Changing a minibinder against a DUF1476 protein

The target, a DUF1476-containing protein from Magnetospirillum (possibly one domain of it): MNCIGKISEDRIAFDHERAFKIRTKGVKLLGLWAATKLGLEAEAADTYARALVTIDFEEAGDEDILRKLLADLEPLGIGRAELVDRLIACVEQASVQ

The starting design, a 90-residue minibinder: NNSSIGGTKEEVLRRAIRVAQKIADDAERELEEGKLSLSEAYGIKYGLIYMYELLEDIAKDIDSEEAKRALERLKELIDATKEYIERKRQ

Co-folded model of the target and the binder:
Amino acid sequence: MNCIGKISEDRIAFDHERAFKIRTKGVKLLGLWAATKLGLEAEAADTYARALVTIDFEEAGDEDILRKLLADLEPLGIGRAELVDRLIACVEQASVQ
Amino acid sequence: NNSSIGGTKEEVLRRAIRVAQKIADDAERELEEGKLSLSEAYGIKYGLIYMYELLEDIAKDIDSEEAKRALERLKELIDATKEYIERKRQ
Repeated sequence: MNCIGKISEDRIAFDHERAFKIRTKGVKLLGLWAATKLGLEAEAADTYARALVTIDFEEAGDEDILRKLLADLEPLGIGRAELVDRLIACVEQASVQ
Repeated sequence: NNSSIGGTKEEVLRRAIRVAQKIADDAERELEEGKLSLSEAYGIKYGLIYMYELLEDIAKDIDSEEAKRALERLKELIDATKEYIERKRQ
């Protein structure tokens, strides 16, 4: 591998590491926000957030986590549009740390 | 009780183990087929690493042999993926 090939590989590795880090953190933040709306505290809130991250690992995309969040939060008057906006905000927050 | 809305820690762990094993199955299949691009291999590597960290965190206060076996399998596949990447360079 020449120097140019090594630099390209380092960029590929960095991009994948960053993508997983941002997504995992963003979904965790979203789960903690949702836990607050549900009145969960401390360990219960952490358990809820970890469950949401687990669901996100199970299938690619946003639909599985949005489905869970809708099921839990729609009875509280929080709909899909608000959930999508919150997901975007949480991922953006995770991207700038 | 607030803790029951999101499921119990044991229910979350059970799902995390299932998801970890599915990810491990998929990674093992892709590595055996040997057709991964370098980018795809790095995607598998970091997917395994972050799933390992998540499962470890979920399991840290629960004595679960099933979780320990899943974590060991993820670690082995992380190593196998690193070896795949090294071979692809050569």

The site is mostly helical. One stretch of the target presents E9, I12, A13, H16, E17 and F20, and another presents T47, R50, A51, V53, T54, I55, F57 and E58. The binder meets them mainly with its first two helices. Every change is made in the binder and compared with the template, the best design so far. All structures, and all gains, losses and ties, are computed estimates rather than measurements.

1. R15K is predicted to impair binding. In helix 1, arginine and lysine both lie against target T54 and I55 and form a salt bridge with target E58. The contacts do not explain the loss, although arginine's broader charged group may suit the glutamate better. The starting design remains the template.

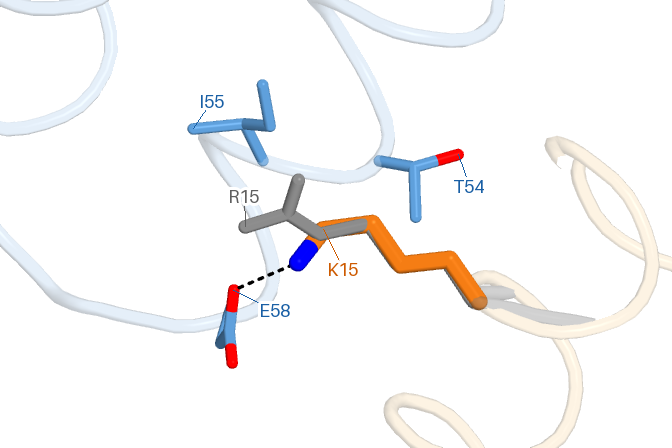
R15K beside target T54, I55 and E58, with the old side chain in gray, the new one in orange and target residues in blue. These views use one predicted model apiece and draw its polar contacts as dashes; only those that persist from model to model count as bonds in the text.

2. For K9R, the predicted verdict is a loss. This helix 1 position only grazes target T47 with either side chain, and the positive charge is preserved, so no clear cause emerges. K9 stays.

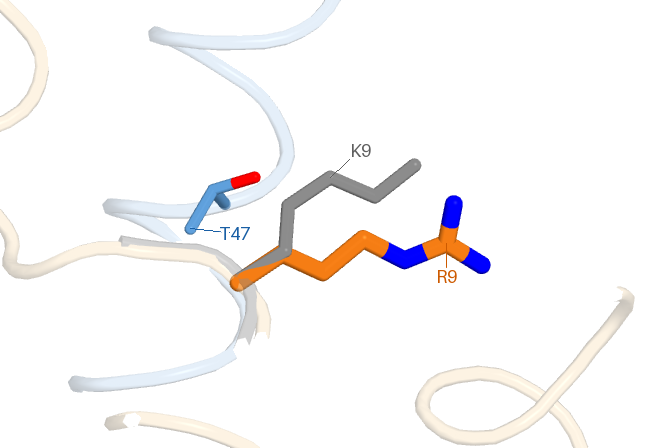
K9R near target T47.

3. Relative to the template, A16L makes the predicted interaction much weaker. The helix 1 alanine just brushes target T54, and with leucine the binder can no longer be placed reliably. A light contact need not mean spare room: the gap may fit little more than a methyl group. A16 is kept.

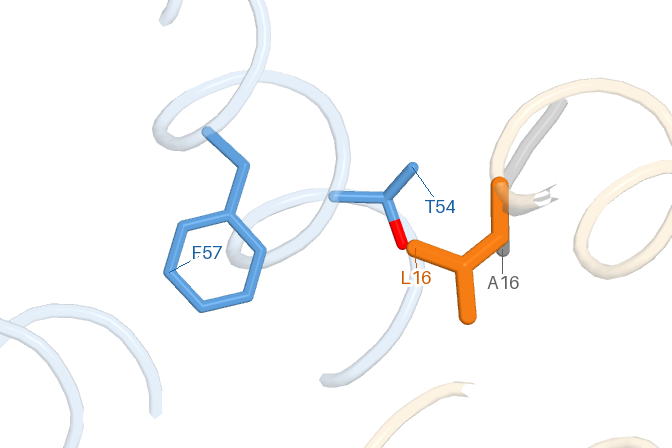
A16L with target T54 and F57.

4. Computed binding for Y42N shows a loss against the template. The helix 2 tyrosine hydrogen-bonds to target E9 and rests against target E9, I12, A13 and H16. Asparagine keeps the hydrogen bond and most of these neighbors, but loses the packing with E9. Its polar amide may be a poor match for this partly nonpolar patch. Y42 stays.

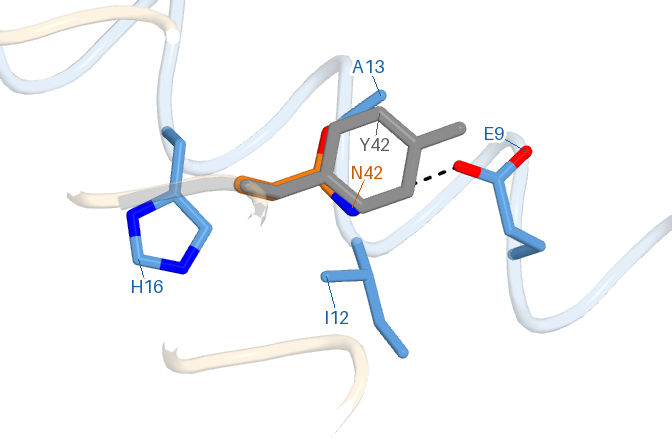
Y42N against target E9, I12, A13 and H16.

5. The model estimates that I5Q with Y46M greatly diminishes binding. In the binder's opening loop, isoleucine nestles against target L38 and L40, whereas glutamine only skims target L38, K68 and D72. In helix 2, methionine retains the tyrosine's contacts with target H16, E17 and F20 but not A13. Either loss of nonpolar contact could be responsible, and both changes are dropped.

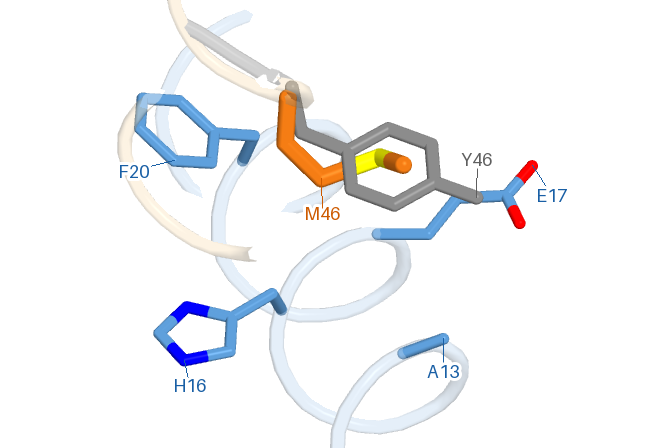
Y46M with target A13, H16, E17 and F20.

6. L54H is expected to improve binding. The helix 2 leucine touches target V53, T54 and F57. Histidine still meets V53 and F57, reaches target R50 and hydrogen-bonds to T54, while binder V12 also gains contact with R50. A ring that offers both packing and a polar partner for the threonine hydroxyl plausibly suits this mixed surface. This design becomes the template.

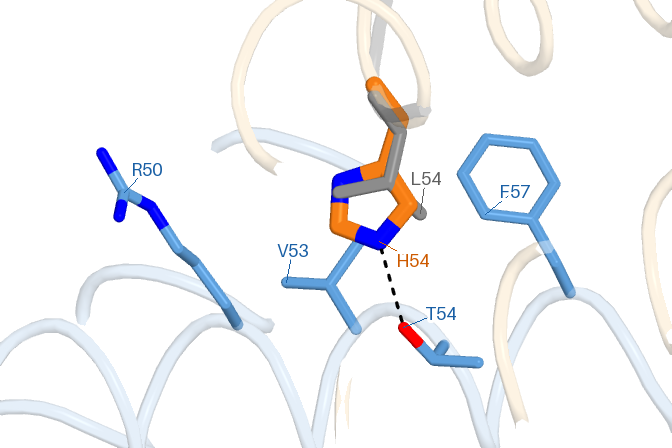
L54H among target R50, V53, T54 and F57.

7. For M51I, the computed verdict is neutral. Both side chains reach from helix 2 to target F57, which suggests that its ring accepts either a flexible or a branched hydrophobic neighbor. The template keeps M51.

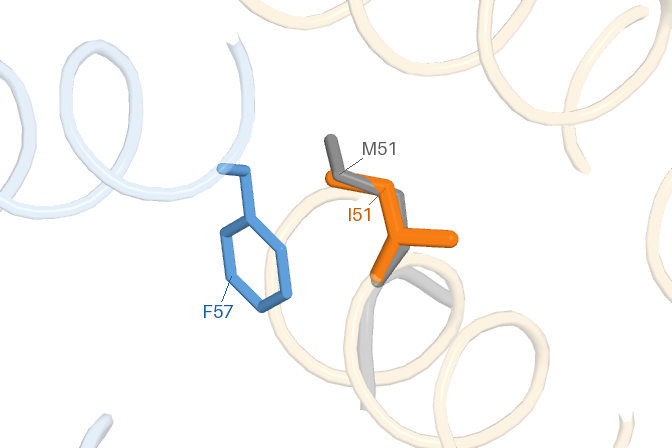
M51I beside target F57.

8. Compared with the template, S39N with Y50A makes the modelled interaction stronger. Both sit in helix 2. Asparagine preserves the serine's hydrogen bonds to target H16, including the backbone one, and adds contact with target I12. Alanine gives up the tyrosine's contact with target K21 but still touches target F20 and F57. Binder R18 also regains a salt bridge to target E58 that the starting design had. The added contacts or relief of crowding could each help, so neither change can be credited alone. Both join L54H in the template.

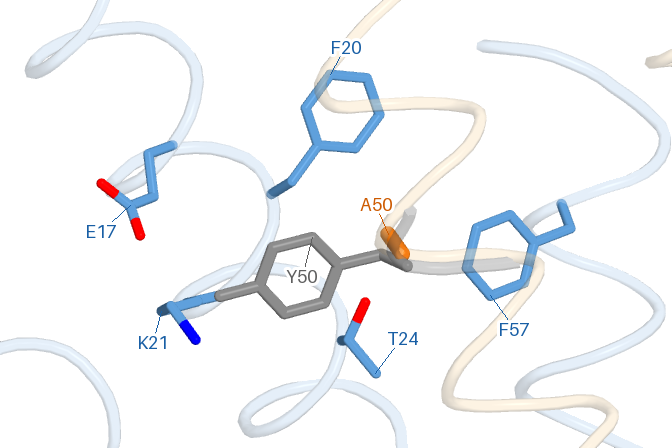
Y50A with target E17, F20, K21, T24 and F57.

9. K9R, examined on the updated template, gives predicted parity. Here the lysine forms a salt bridge with target E43. Arginine keeps it and adds some packing against that glutamate, to no evident benefit. The same change was a loss in design 2, so its effect appears to depend on the surrounding structure. K9 stays.

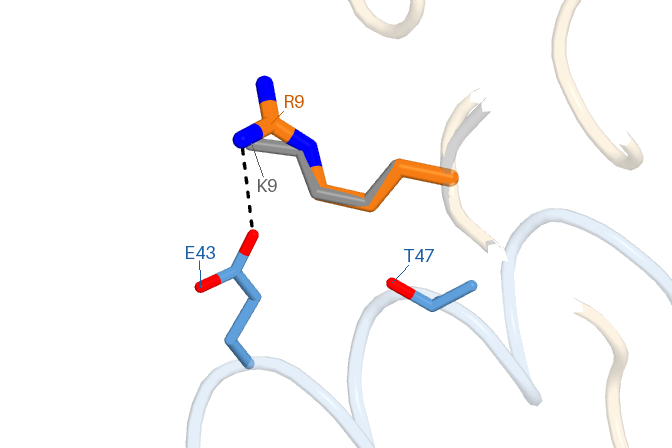
K9R near target E43 and T47.

10. By the model's estimate, G47V with I85Y sharply reduces binding. The helix 2 glycine lies just within reach of target F20 and F57, and valine presses against F20. In helix 3, tyrosine loses the isoleucine's faint contact with target E9. Elsewhere, binder V12 parts from target T47, binder A50 parts from target F20, and binder Y42 loses its hydrogen bond to target E9. Valine may wedge the surfaces apart, though the tyrosine could also contribute. Neither change is kept.

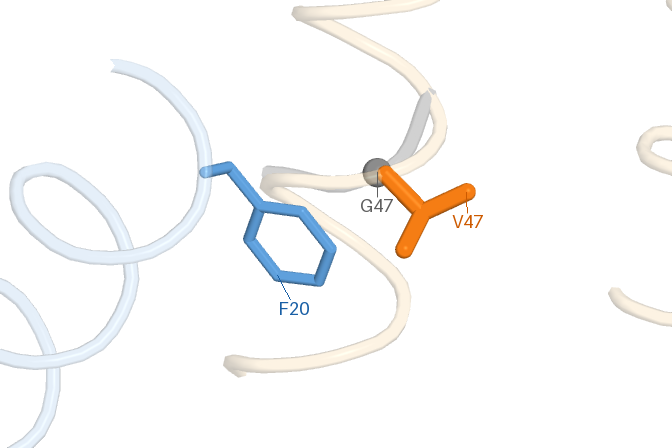
G47V beside target F20.

11. R15K with A16K is predicted to impair binding severely. No dependable binding arrangement emerges to replace the one in which binder R15 engages target T54, I55 and E58. R15K alone was already unfavorable, and lysine at 16 puts a long, charged chain where leucine also fared badly. Crowding near target T54 is a likely contributor. The template is unchanged.

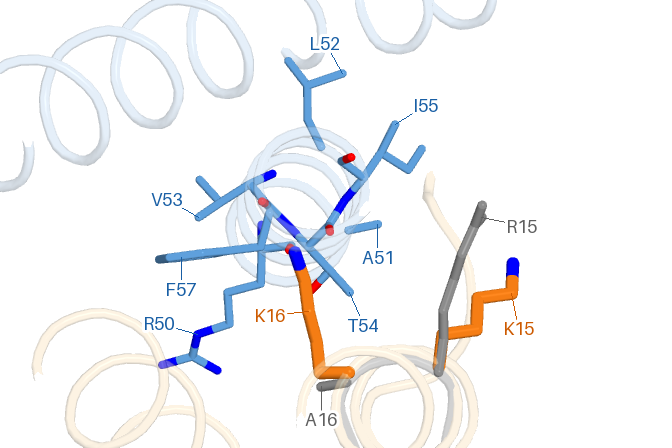
R15K and A16K laid onto the template's pose, near target R50, A51, V53, T54, I55 and F57.

12. The predicted verdict on K9T with L38Y is neutral. Threonine gives up the salt bridge to target E43, only brushing it and target T47. In helix 2, tyrosine leans on target E9 as leucine did. The salt bridge seems dispensable, unless the tyrosine offsets its loss. The pair is not carried forward.

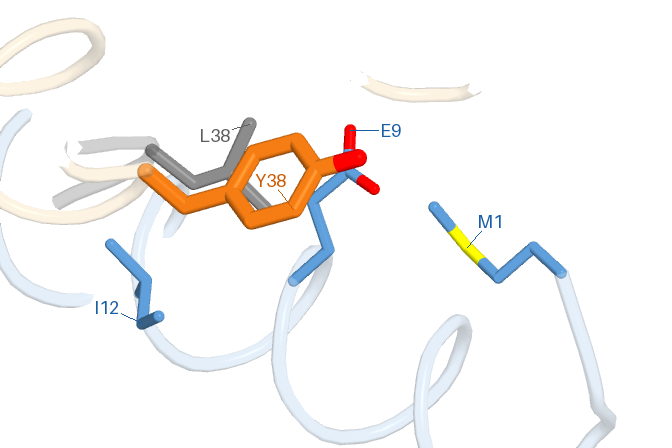
L38Y with target M1, E9 and I12.

13. Relative to the template, Y42F leaves the computed interaction neither stronger nor weaker. Removing the hydroxyl removes the hydrogen bond to target E9, while the ring still covers target E9, I12, A13 and H16. That bond apparently adds little, perhaps because water serves the glutamate just as well. Y42 remains.

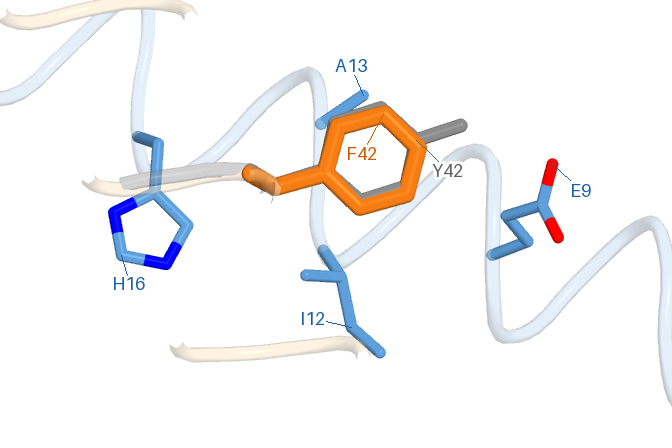
Y42F against target E9, I12, A13 and H16.

14. For E53W, modelled binding is on a par with the template. Neither glutamate nor tryptophan at this helix 2 position makes lasting contact with the target, so the large hydrophobic ring presumably has nothing to grip. E53 stays.

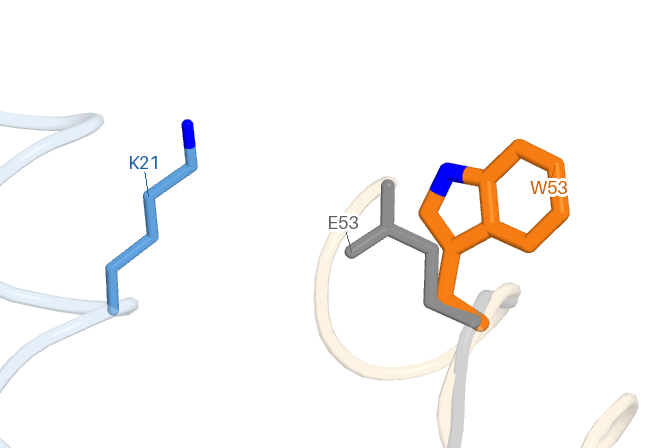
E53W with target K21.

15. The model estimates that R15H with H54L leaves binding about the same. Histidine at 15 still lies against target T54 and I55, but meets target E58 with a hydrogen bond instead of a salt bridge. Leucine at 54 keeps target V53 and F57 while losing target R50 and the hydrogen bond to T54. Binder N2 also leaves target L40, and binder R18 loses its bridge to E58. The contacts do not explain the tie: histidine at 15 may compensate, or the advantage of H54 may depend on context. The template stands.

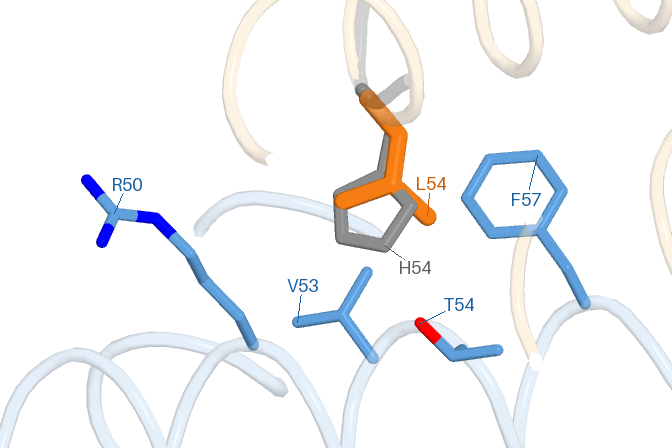
H54L among target R50, V53, T54 and F57.

16. V19D is expected to impair binding heavily. The helix 1 valine is tucked against target T54, F57 and E58, and with aspartate the model finds no convincing placement for the binder. Burying a charge against an aromatic ring is probably costly, and the negative E58 would add repulsion. V19 is retained.

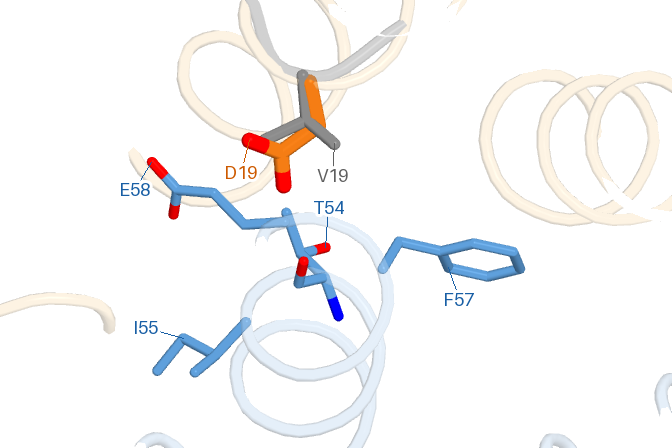
V19D laid onto the template's pose, beside target T54, I55, F57 and E58.

17. For G43R with K60Q, the computed verdict is neutral. Both are in helix 2. Arginine lies along target H16 and F20, which glycine hardly reached, and glutamine removes a positive charge from beside target R50. These look like advantages, but binder R18 loses its bridge to target E58 and binder Y42 loses contact with H16, so the effects may cancel. Neither change is adopted.

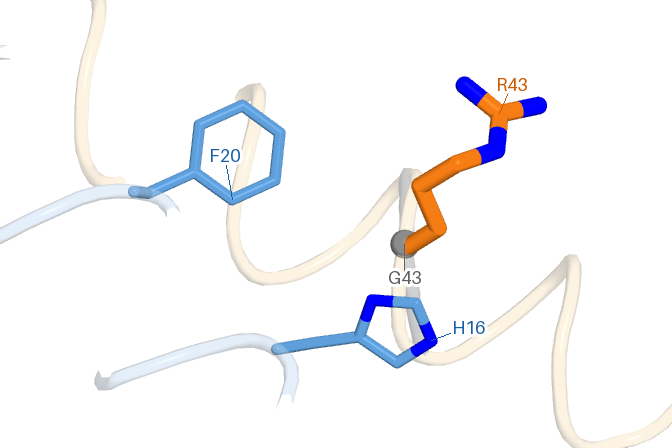
G43R with target H16 and F20.

18. Against the template, Y42T makes the predicted interaction neither stronger nor weaker. Threonine retains target I12, A13 and H16 but loses E9 altogether. Binder L38 also parts from target E9, and binder R89 from target M1. A ring thus seems optional at 42, and lost contact with E9 cannot by itself explain design 4. Threonine's methyl group may suit the patch better than an amide, although the templates also differ. Y42 stays.

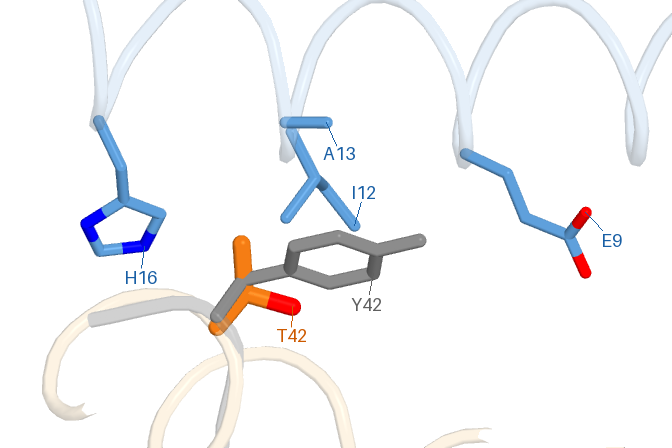
Y42T against target E9, I12, A13 and H16.

19. For V19R with N39Q, the predicted result is a large loss relative to the template. The complex no longer has a trustworthy arrangement. Arginine brings bulk and charge into the valine's place beside target T54, F57 and E58, while the longer glutamine could disturb the hydrogen bonds to target H16. Design 16 casts suspicion on position 19, but the changes are not tested separately. Both are discarded.

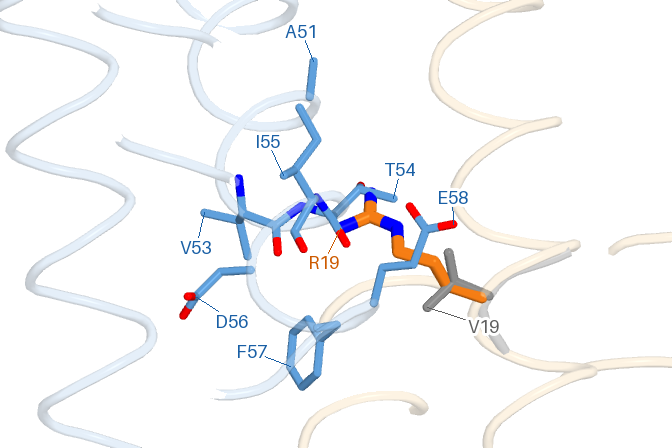
V19R laid onto the template's pose, near target V53, T54, I55, F57 and E58.

The best design overall is design 8, which carries S39N, Y50A and L54H. Its modelled interface is confident, and it is predicted to bind far better than the starting design.

Its sequence: NNSSIGGTKEEVLRRAIRVAQKIADDAERELEEGKLSLNEAYGIKYGLIAMYEHLEDIAKDIDSEEAKRALERLKELIDATKEYIERKRQ

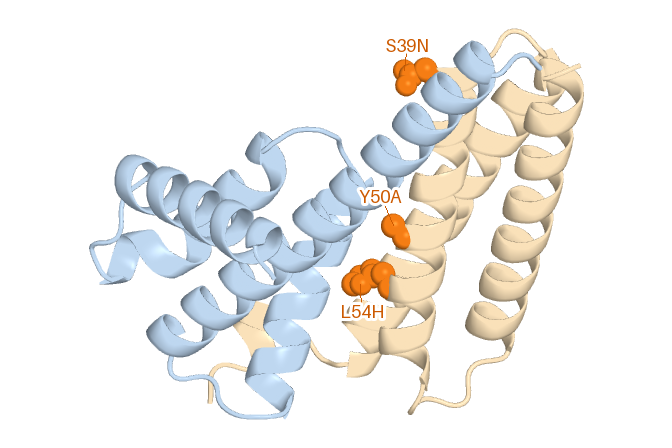
The final complex, with the target in pale blue, the binder in pale orange and the side chains that differ from the start as orange spheres.

The predictions favor a binder that closely covers target F57 and F20 with nonpolar groups. Binder V19, I23, A50 and M51 surround F57, with isoleucine equally acceptable at 51, while binder Y46 and A50 meet F20. Near target T54, they favor alanine at 16, valine at 19 and a histidine at 54 that can both pack and hydrogen-bond, though its advantage may vary with context. Binder V12 and I58 extend the cover toward target R50.

Around this core, the favored design pairs binder R15 and R18 with target E58, and binder D57 with target R50. Along the other target helix, binder N39 hydrogen-bonds to H16, and position 42 covers I12, A13 and H16 about equally well with tyrosine, phenylalanine or threonine.

The predictions argue against larger side chains at binder position 16, charge at 19, lysine at 15 and asparagine at 42. More tentatively, since the evidence comes from paired changes, they favor keeping binder I5, Y46, G47 and I85. Extra bulk at 53, which makes no steady contact with the target, brings no expected gain.